# A nanobody against an AMP-binding enzyme C-terminal domain

A leucine on one of the target's strands marks the spot where the starting nanobody's CDR2 and CDR3 loops meet. The target is an AMP-binding enzyme C-terminal domain-containing protein from unclassified Candidatus Hydrogenedentes.

Target sequence: MFKTGGENVFPCEIETVLEAHPAVLYSAVIAAPDNIYDEVAHAHVMVVPGAKVTVEELEAWCREHLASFRVPRILRIHPSLPLLASGKVDKLRLREMTEET

Starting nanobody: QVQLVESVGGLVQPGDSLRLSCAASGPNFDKYNMAWFRQVPGKEREFVSHINVIGSPLYADSVEGRFTISRDSAKRTVYLQMNTLAPEDTAAYYCAAINARGYLRGGGPPNISWGQGTLVTVSS

Predicted complex (target, then binder):
Amino acid sequence: MFKTGGENVFPCEIETVLEAHPAVLYSAVIAAPDNIYDEVAHAHVMVVPGAKVTVEELEAWCREHLASFRVPRILRIHPSLPLLASGKVDKLRLREMTEET
Amino acid sequence: QVQLVESVGGLVQPGDSLRLSCAASGPNFDKYNMAWFRQVPGKEREFVSHINVIGSPLYADSVEGRFTISRDSAKRTVYLQMNTLAPEDTAAYYCAAINARGYLRGGGPPNISWGQGTLVTVSS
């Protein structure tokens, strides 16, 4: 859980909405610093190989299914996401990868 | 580990229909997204269809309107109904199981388990 402009945001609620999209395999929502809202949602998505889906389509999907303060500020499609041995997304590693260049 | 066994494919004529099935072994079938890919010799394996854990389907443009994917949790089986088959649909068809969250072992890409493949031939 983190807060966006004083509202509680639960990454798993956003991830559930994203993964309901038929092109989405995995997602991870992490909190990112924001000058105005303290923290905002960044969404990182792996899609079905060979599927034709755009960032704009996934953003529209989120706006359709989430309250506006829960909609990710940034959504990125990745060829792969870092995984734990359990097969779950390694959010700590993902944060490190996206903060480094 | 999930193991996948596709049904026997076949030789059919243009315009025919064929239904493929893929039986999954082991528990937790409901935790896997299921997919079909196909491969023509000398080409890369291409996406055909995907069905997520809640039953929402996705199709490649080349098969949309002709193919239908479905799943049956009680039988731990995914199906591909292929209608209006054409010679360009001739390929080896592969079932795939994709862990939606947390059921595939180990790290690293890709988290896809593959069946052995089954040949579908549409005569020209």

Every structure and outcome here comes from computation, and no binding has been measured. Residues are numbered sequentially along each chain, without an antibody numbering scheme. Replacements are always in the binder, and each mutant is made from and compared with the baseline, the best design so far.

## Beside the target's strand and helix

Changing alanine 100 to aspartate is strongly disfavored by the calculation. Ala100, in CDR3, grazes target Glu19, Leu25 and Tyr26. The mutant cannot be placed reliably on the target, but a carboxylate plausibly suits neither the nearby acid nor the leucine.

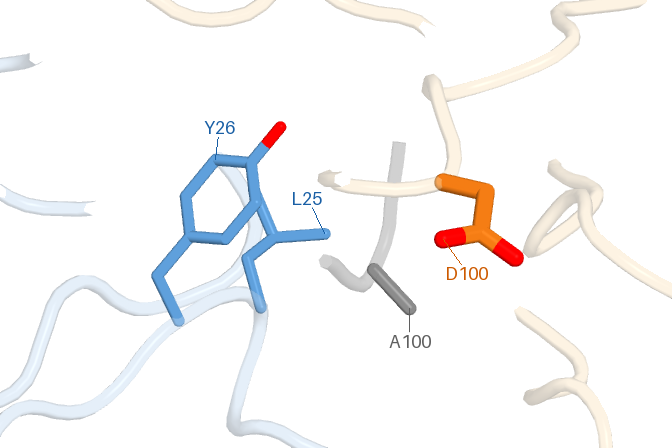
Alanine 100 to aspartate, with the old side chain gray, the new one orange, and target Leu25 and Tyr26 blue. These views use one predicted model apiece and draw its polar contacts as dashes; the discussion ignores those that don't recur across predictions.

Alanine 100 to methionine also scores below the baseline, though less severely. Again no dependable pose emerges. Methionine is uncharged, but may be too long for the space around alanine.

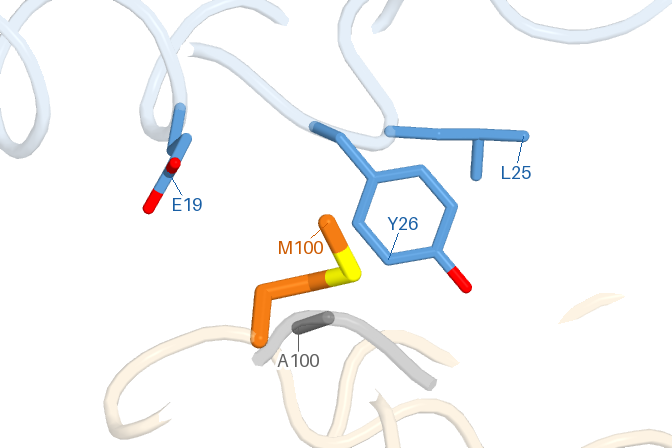
Alanine 100 to methionine beside target Glu19, Leu25 and Tyr26.

Asparagine 52 to valine, paired with tyrosine 103 to phenylalanine, comes out far behind in the prediction. Asn52 in CDR2 hydrogen-bonds to the backbone of target Ala20, in a helix, while Tyr103 in CDR3 has no consistent partner. The mutant's placement is uncertain. Valine's side chain cannot make that bond, which makes it the likelier culprit, though the pair does not isolate it.

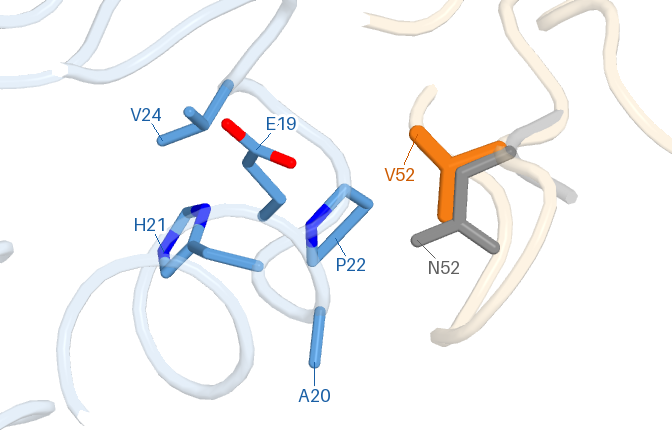
Asparagine 52 to valine, laid onto the baseline pose near target Ala20, His21 and Pro22.

On its own, asparagine 52 to phenylalanine scores far below the baseline. A bulky ring replaces the small amide that bonds to target Ala20, and no reliable pose remains. This position seems to need a compact hydrogen-bonding group.

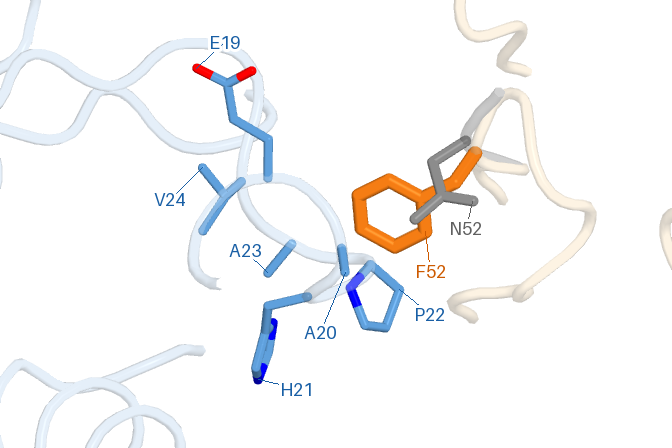
Asparagine 52 to phenylalanine, laid onto the baseline pose beside target Glu19 through Val24.

## CDR3 and the target's outer loops

Proline 109 to glutamine comes out far ahead in the prediction and enters the baseline. The proline only brushes target Ser80, and the glutamine lightly touches target Met46, Pro79 and Ser80. Such faint contacts do not explain so large a gain. Removing proline's backbone restriction may let CDR3 settle more comfortably.

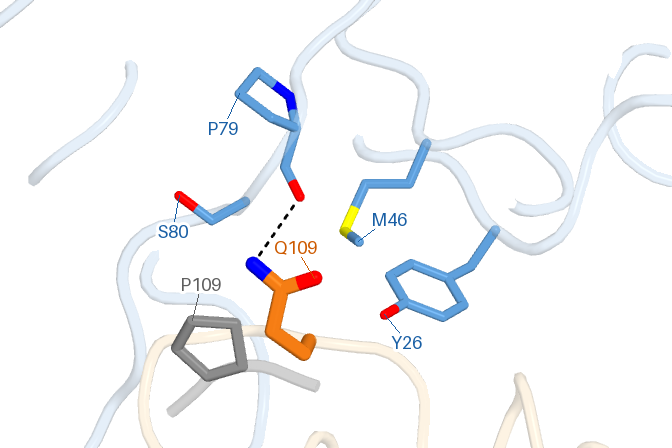
Proline 109 to glutamine near target Tyr26, Met46, Pro79 and Ser80.

Tyrosine 103 to glutamine with proline 110 to glycine is strongly disfavored. In the new baseline, binder Tyr103 rests against target Ser86 and Gly87, and binder Pro110 against target Leu25 and Met46. Neither replacement holds a contact. Binder Leu104 also loses its packing against target Tyr26 and Leu83 and its backbone bond to Gly87, although binder Asn111 gains a hydrogen bond to target Tyr26. One or both rings probably help seat the loop.

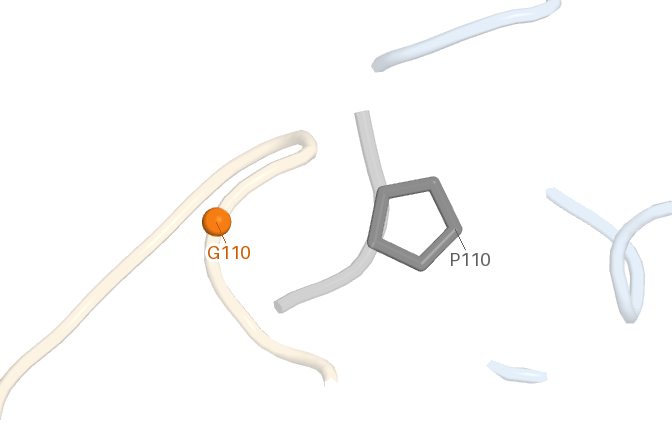
Proline 110 to glycine, with the old binder laid onto the new pose and no target residue close enough to draw.

With glycine 108 to proline, the design falls far below the baseline. The glycine skims target Met46, Ser80, Leu81 and Leu83, whereas proline keeps only the touch on Ser80. The loop may need a backbone shape that glycine allows and proline forbids.

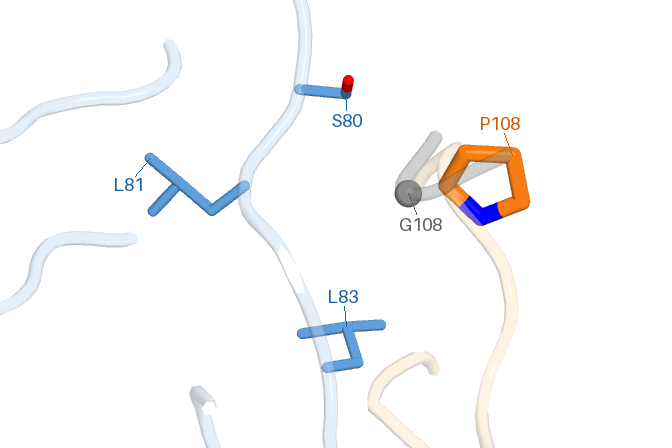
Glycine 108 to proline near target Ser80, Leu81 and Leu83.

## CDR1 and the flanks of CDR3

Asparagine 33 to histidine, in CDR1, comes out behind. The asparagine grazes target Val24 and Leu25, and histidine presses more fully on Leu25. The backbone of binder Gly107 gains a hydrogen bond to target Ser80, but binder Leu104 loses its packing against target Tyr26 and its backbone bond to Gly87. Closer local packing apparently costs more elsewhere.

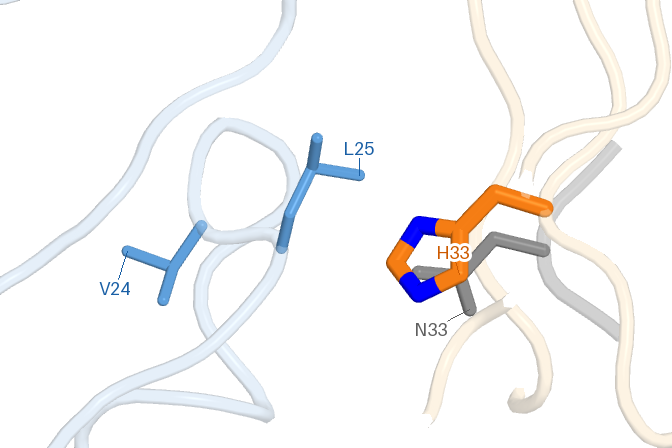
Asparagine 33 to histidine beside target Val24 and Leu25.

Arginine 105 to asparagine plus glycine 107 to asparagine scores about level with the baseline and is not kept. Before and after, these positions only brush target Leu83 and Ser80, respectively. Binder Leu104 again loses its backbone bond to target Gly87, which suggests that this bond alone is not decisive.

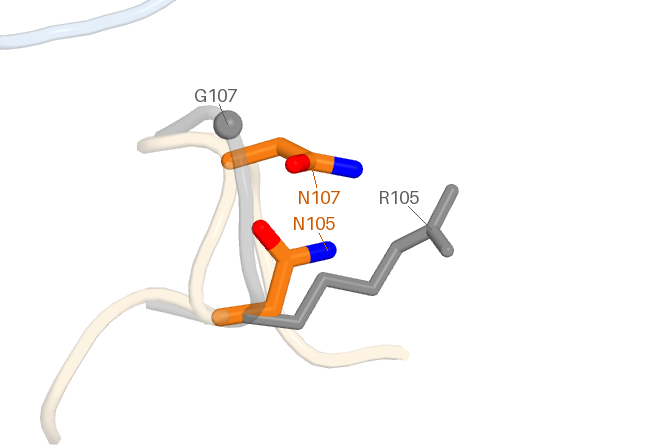
Arginine 105 to asparagine and glycine 107 to asparagine, with no target residue near enough to show.

Glycine 102 to serine with tyrosine 103 to serine is disfavored by the calculation. Position 102 gives up a faint contact with target Lys88, and position 103 trades packing against target Ser86 and Gly87 for a light touch on Leu83. Binder Leu104 loses its hold on target Tyr26, Leu83 and Gly87. Both mutants lacking a ring at 103 thus unseat its neighbor, although each carries a second replacement.

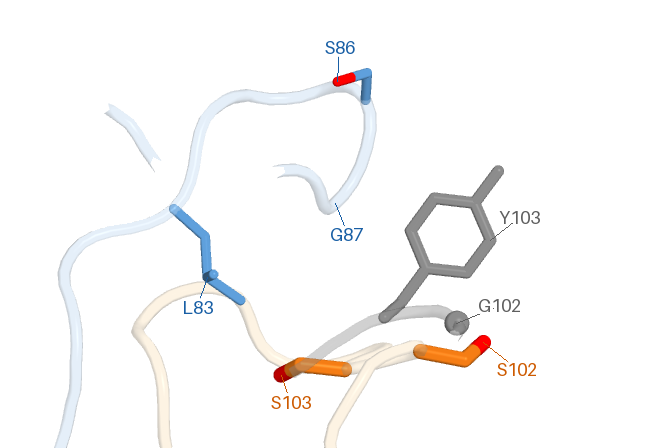
Glycine 102 to serine and tyrosine 103 to serine near target Leu83, Ser86 and Gly87.

## The loops around target Leu25 and Tyr26

Proline 57 to threonine together with alanine 100 to valine scores above the baseline, and both are carried forward. Position 57, in CDR2, grazes target Pro22 either way, while valine packs against target Leu25, which alanine hardly reaches. Target Tyr26 gains packing from binder Pro110 and a hydrogen bond from the backbone of binder Asn111. Binder Arg101 loses a salt bridge to target Glu19. Valine, nonpolar unlike aspartate and shorter than methionine, plausibly fits the gap, but the threonine may also contribute.

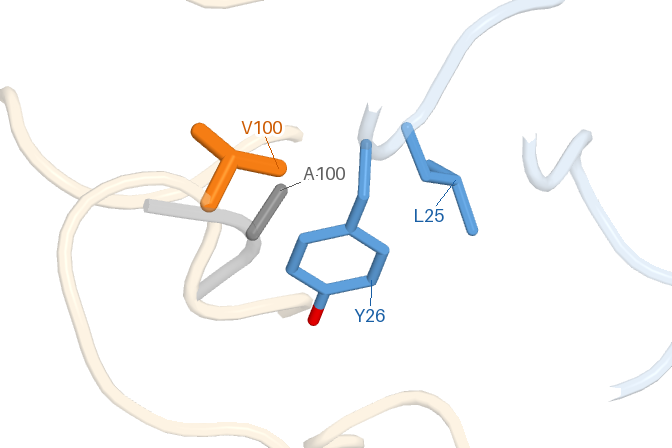
Alanine 100 to valine beside target Leu25 and Tyr26.

Repeated on this baseline, glycine 108 to proline again comes out far behind. The glycine now forms a backbone-to-backbone hydrogen bond with target Leu81, whereas proline, which is rigid and lacks a backbone NH, makes no lasting contact. Binder Phe47, Tyr103 and Pro110 lose packing against target Ala51, Gly87 and Leu25, respectively. The salt bridge from binder Arg101 to target Glu19 returns without rescuing the mutant.

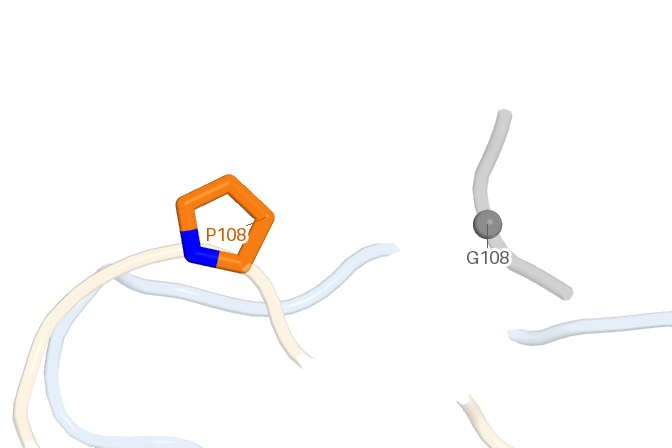
Glycine 108 to proline, with the old binder laid onto the new pose and no target residue within drawing range.

Asparagine 33 to histidine combined with serine 56 to glycine is heavily disfavored. Histidine again leans on target Leu25, while glycine loses most of serine's contact with target Pro22. Binder Val100 gains packing against target Tyr26, but the backbone of binder Asn99 loses its hydrogen bond to that residue. Binder His50 and Tyr103 also stop packing against target Leu25 and Gly87, respectively. The drop exceeds that for histidine alone, hinting that the serine matters, though the baselines differ.

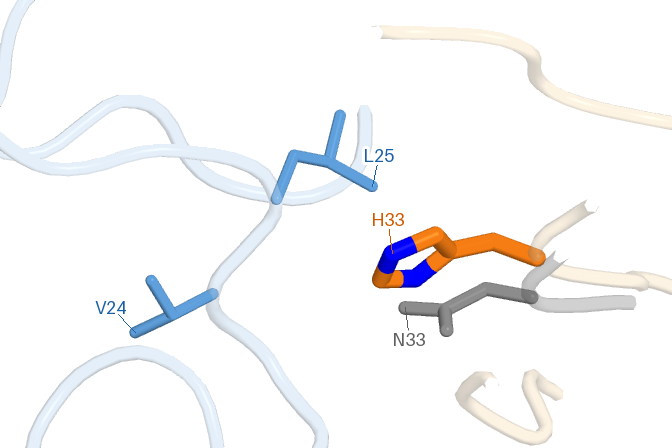
Asparagine 33 to histidine with target Val24 and Leu25.

Trimming isoleucine 98 to valine puts the score far below the baseline. Both side chains sit against target Leu25, yet binder Val100 loses its packing there, and target Tyr26 loses the packing from binder Pro110 and the bond from binder Asn111. Isoleucine's extra carbon may brace the surrounding CDR3. Even a conservative replacement can be costly at the center of an interface.

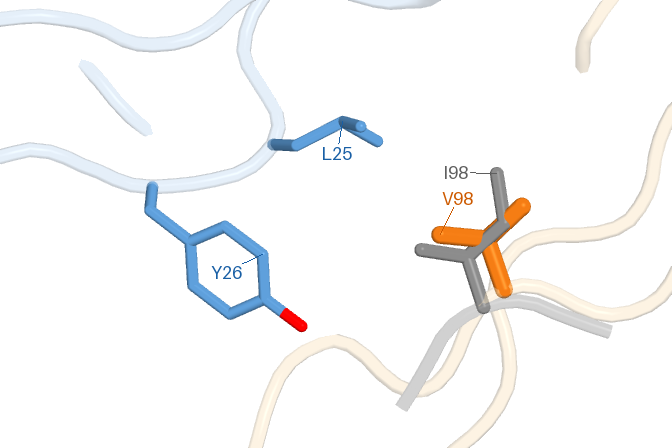
Isoleucine 98 to valine beside target Leu25 and Tyr26.

## CDR3 over target Met46

Leucine 104 to methionine leaves the prediction about unchanged, so leucine stays. Leucine lies against target Tyr26, Met46 and Leu83, and methionine against target Tyr26, Leu81 and Leu83. This hydrophobic patch seems to accept either nonpolar side chain.

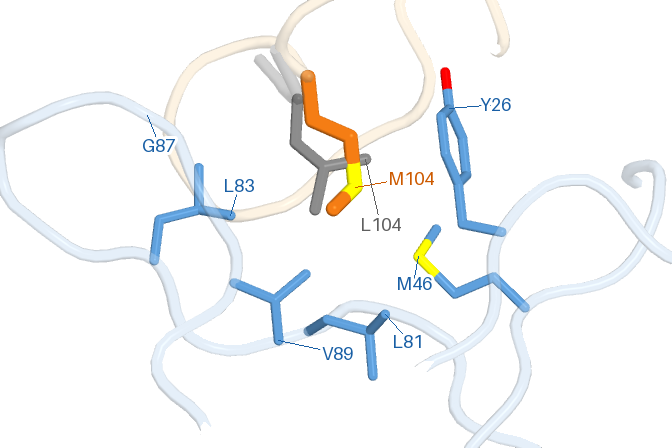
Leucine 104 to methionine among target Tyr26, Met46, Leu81 and Leu83.

Glutamine 109 to histidine scores below the baseline. Where glutamine makes only glancing contacts, histidine hydrogen-bonds to the backbone of target Pro79 and packs against Ser80. However, binder His50 stops packing against target Leu25, and target Tyr26 loses the bond from binder Asn99 and the packing from binder Leu104. A closer fit at the edge may pull the center out of place.

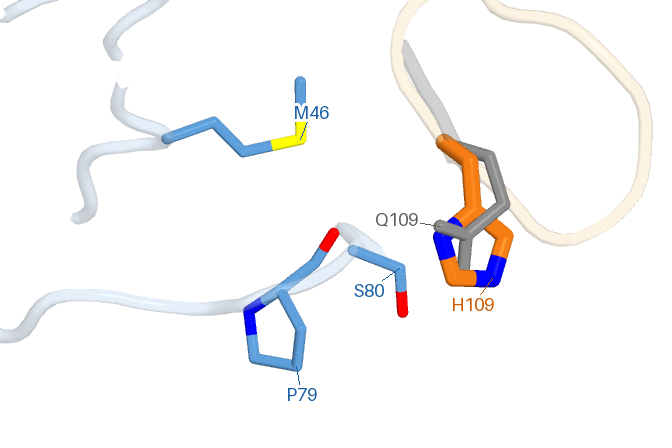
Glutamine 109 to histidine near target Met46, Pro79 and Ser80.

## The CDR2 edge and the CDR3 turn

Asparagine 52 to phenylalanine is strongly disfavored on this baseline too. The amide that bonds to target Ala20 is gone, and the binder again has no trustworthy placement. The replacements adopted since do not appear to make the asparagine dispensable.

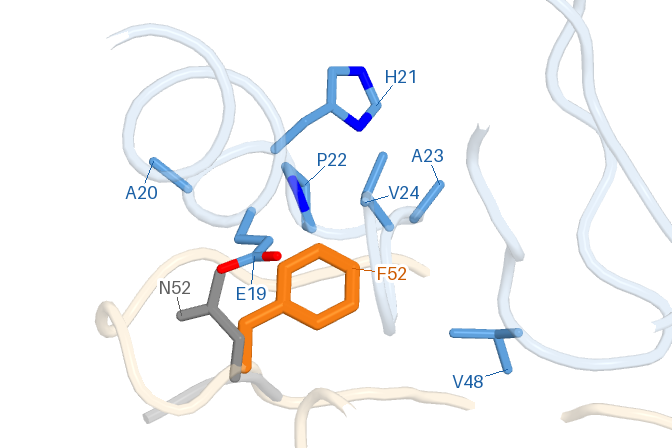
Asparagine 52 to phenylalanine, laid onto the baseline pose near target Ala20, Pro22 and Val48.

Isoleucine 54 to tyrosine roughly ties with the baseline and is not adopted. Either residue rests on target Ala20, so there is probably spare room here.

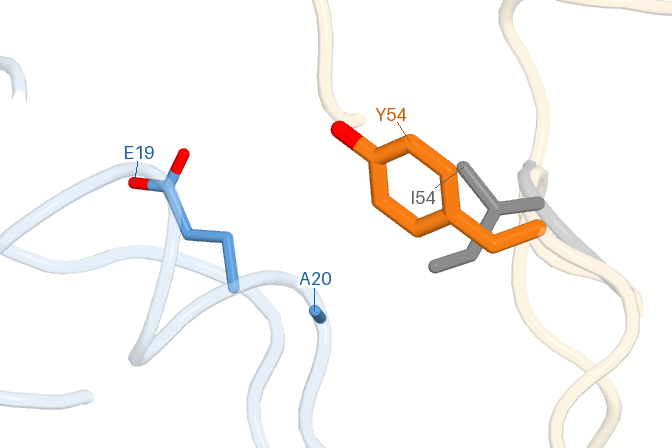
Isoleucine 54 to tyrosine beside target Glu19 and Ala20.

Serine 56 to glycine with glycine 108 to proline comes out far behind in the prediction. Packing against target Pro22 fades to a touch, and the backbone bond to target Leu81 gives way to faint contacts with Leu81 and Leu83. Binder Tyr103 loses packing against target Gly87, as does binder Leu104 against target Tyr26 and Leu83. The proline alone produces a large drop, so the share due to position 56 is unclear.

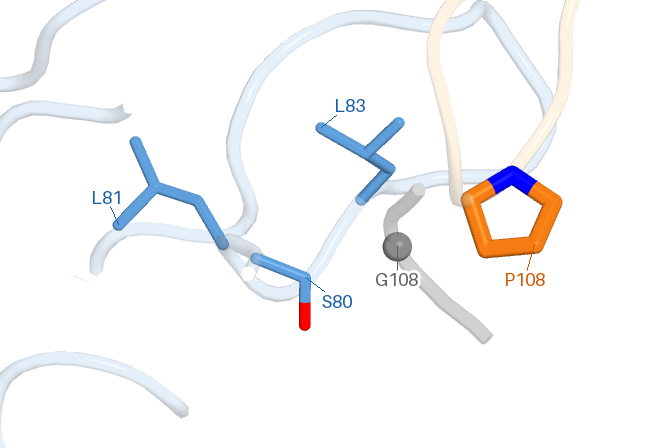
Glycine 108 to proline with target Ser80, Leu81 and Leu83.

## The whole interface

The best design carries proline 57 to threonine, alanine 100 to valine and proline 109 to glutamine. It scores far above the starting nanobody, and its interface is predicted with confidence.

Final sequence: QVQLVESVGGLVQPGDSLRLSCAASGPNFDKYNMAWFRQVPGKEREFVSHINVIGSTLYADSVEGRFTISRDSAKRTVYLQMNTLAPEDTAAYYCAAINVRGYLRGGGQPNISWGQGTLVTVSS

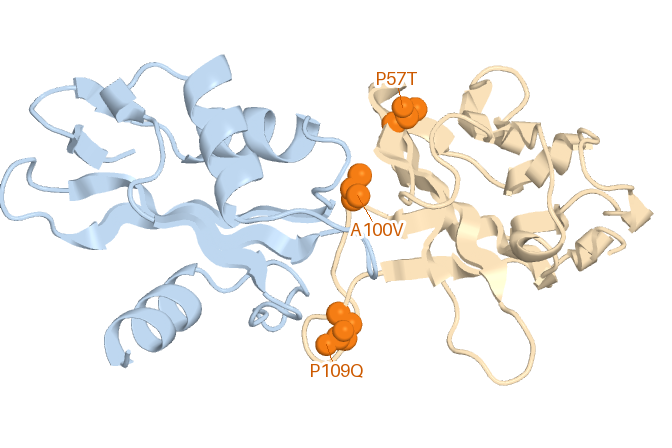
The final complex, with the target pale blue, the binder pale orange and the side chains that differ from the start as orange spheres.

The predictions favor a binder that covers target Leu25, Tyr26, Met46 and Leu83 with well-fitted nonpolar side chains: isoleucine at 98, valine at 100, leucine or methionine at 104, and proline at 110. Binder Tyr103 adds a ring against target Ser86 through Lys88. The support for Val100, Tyr103 and Pro110 comes from paired replacements and is therefore less certain. The CDR3 backbone contributes too, with binder Asn99 and Asn111 bonding to target Tyr26 and binder Gly108 to target Leu81. At binder position 109, glutamine is preferred to proline or histidine.

In CDR2, the predictions favor the small, polar Asn52 against the backbone of target Ala20, while position 54 accepts isoleucine or tyrosine. Binder His50, Ser56 and Leu58 surround target Pro22, and framework Phe47 covers target Val48, Gly50 and Ala51.

The binder replacements to avoid, according to the calculation, are hydrophobic residues at 52, aspartate or methionine at 100, valine at 98, histidine at 33 and proline at 108. A new contact should always be weighed against what the rest of the interface loses.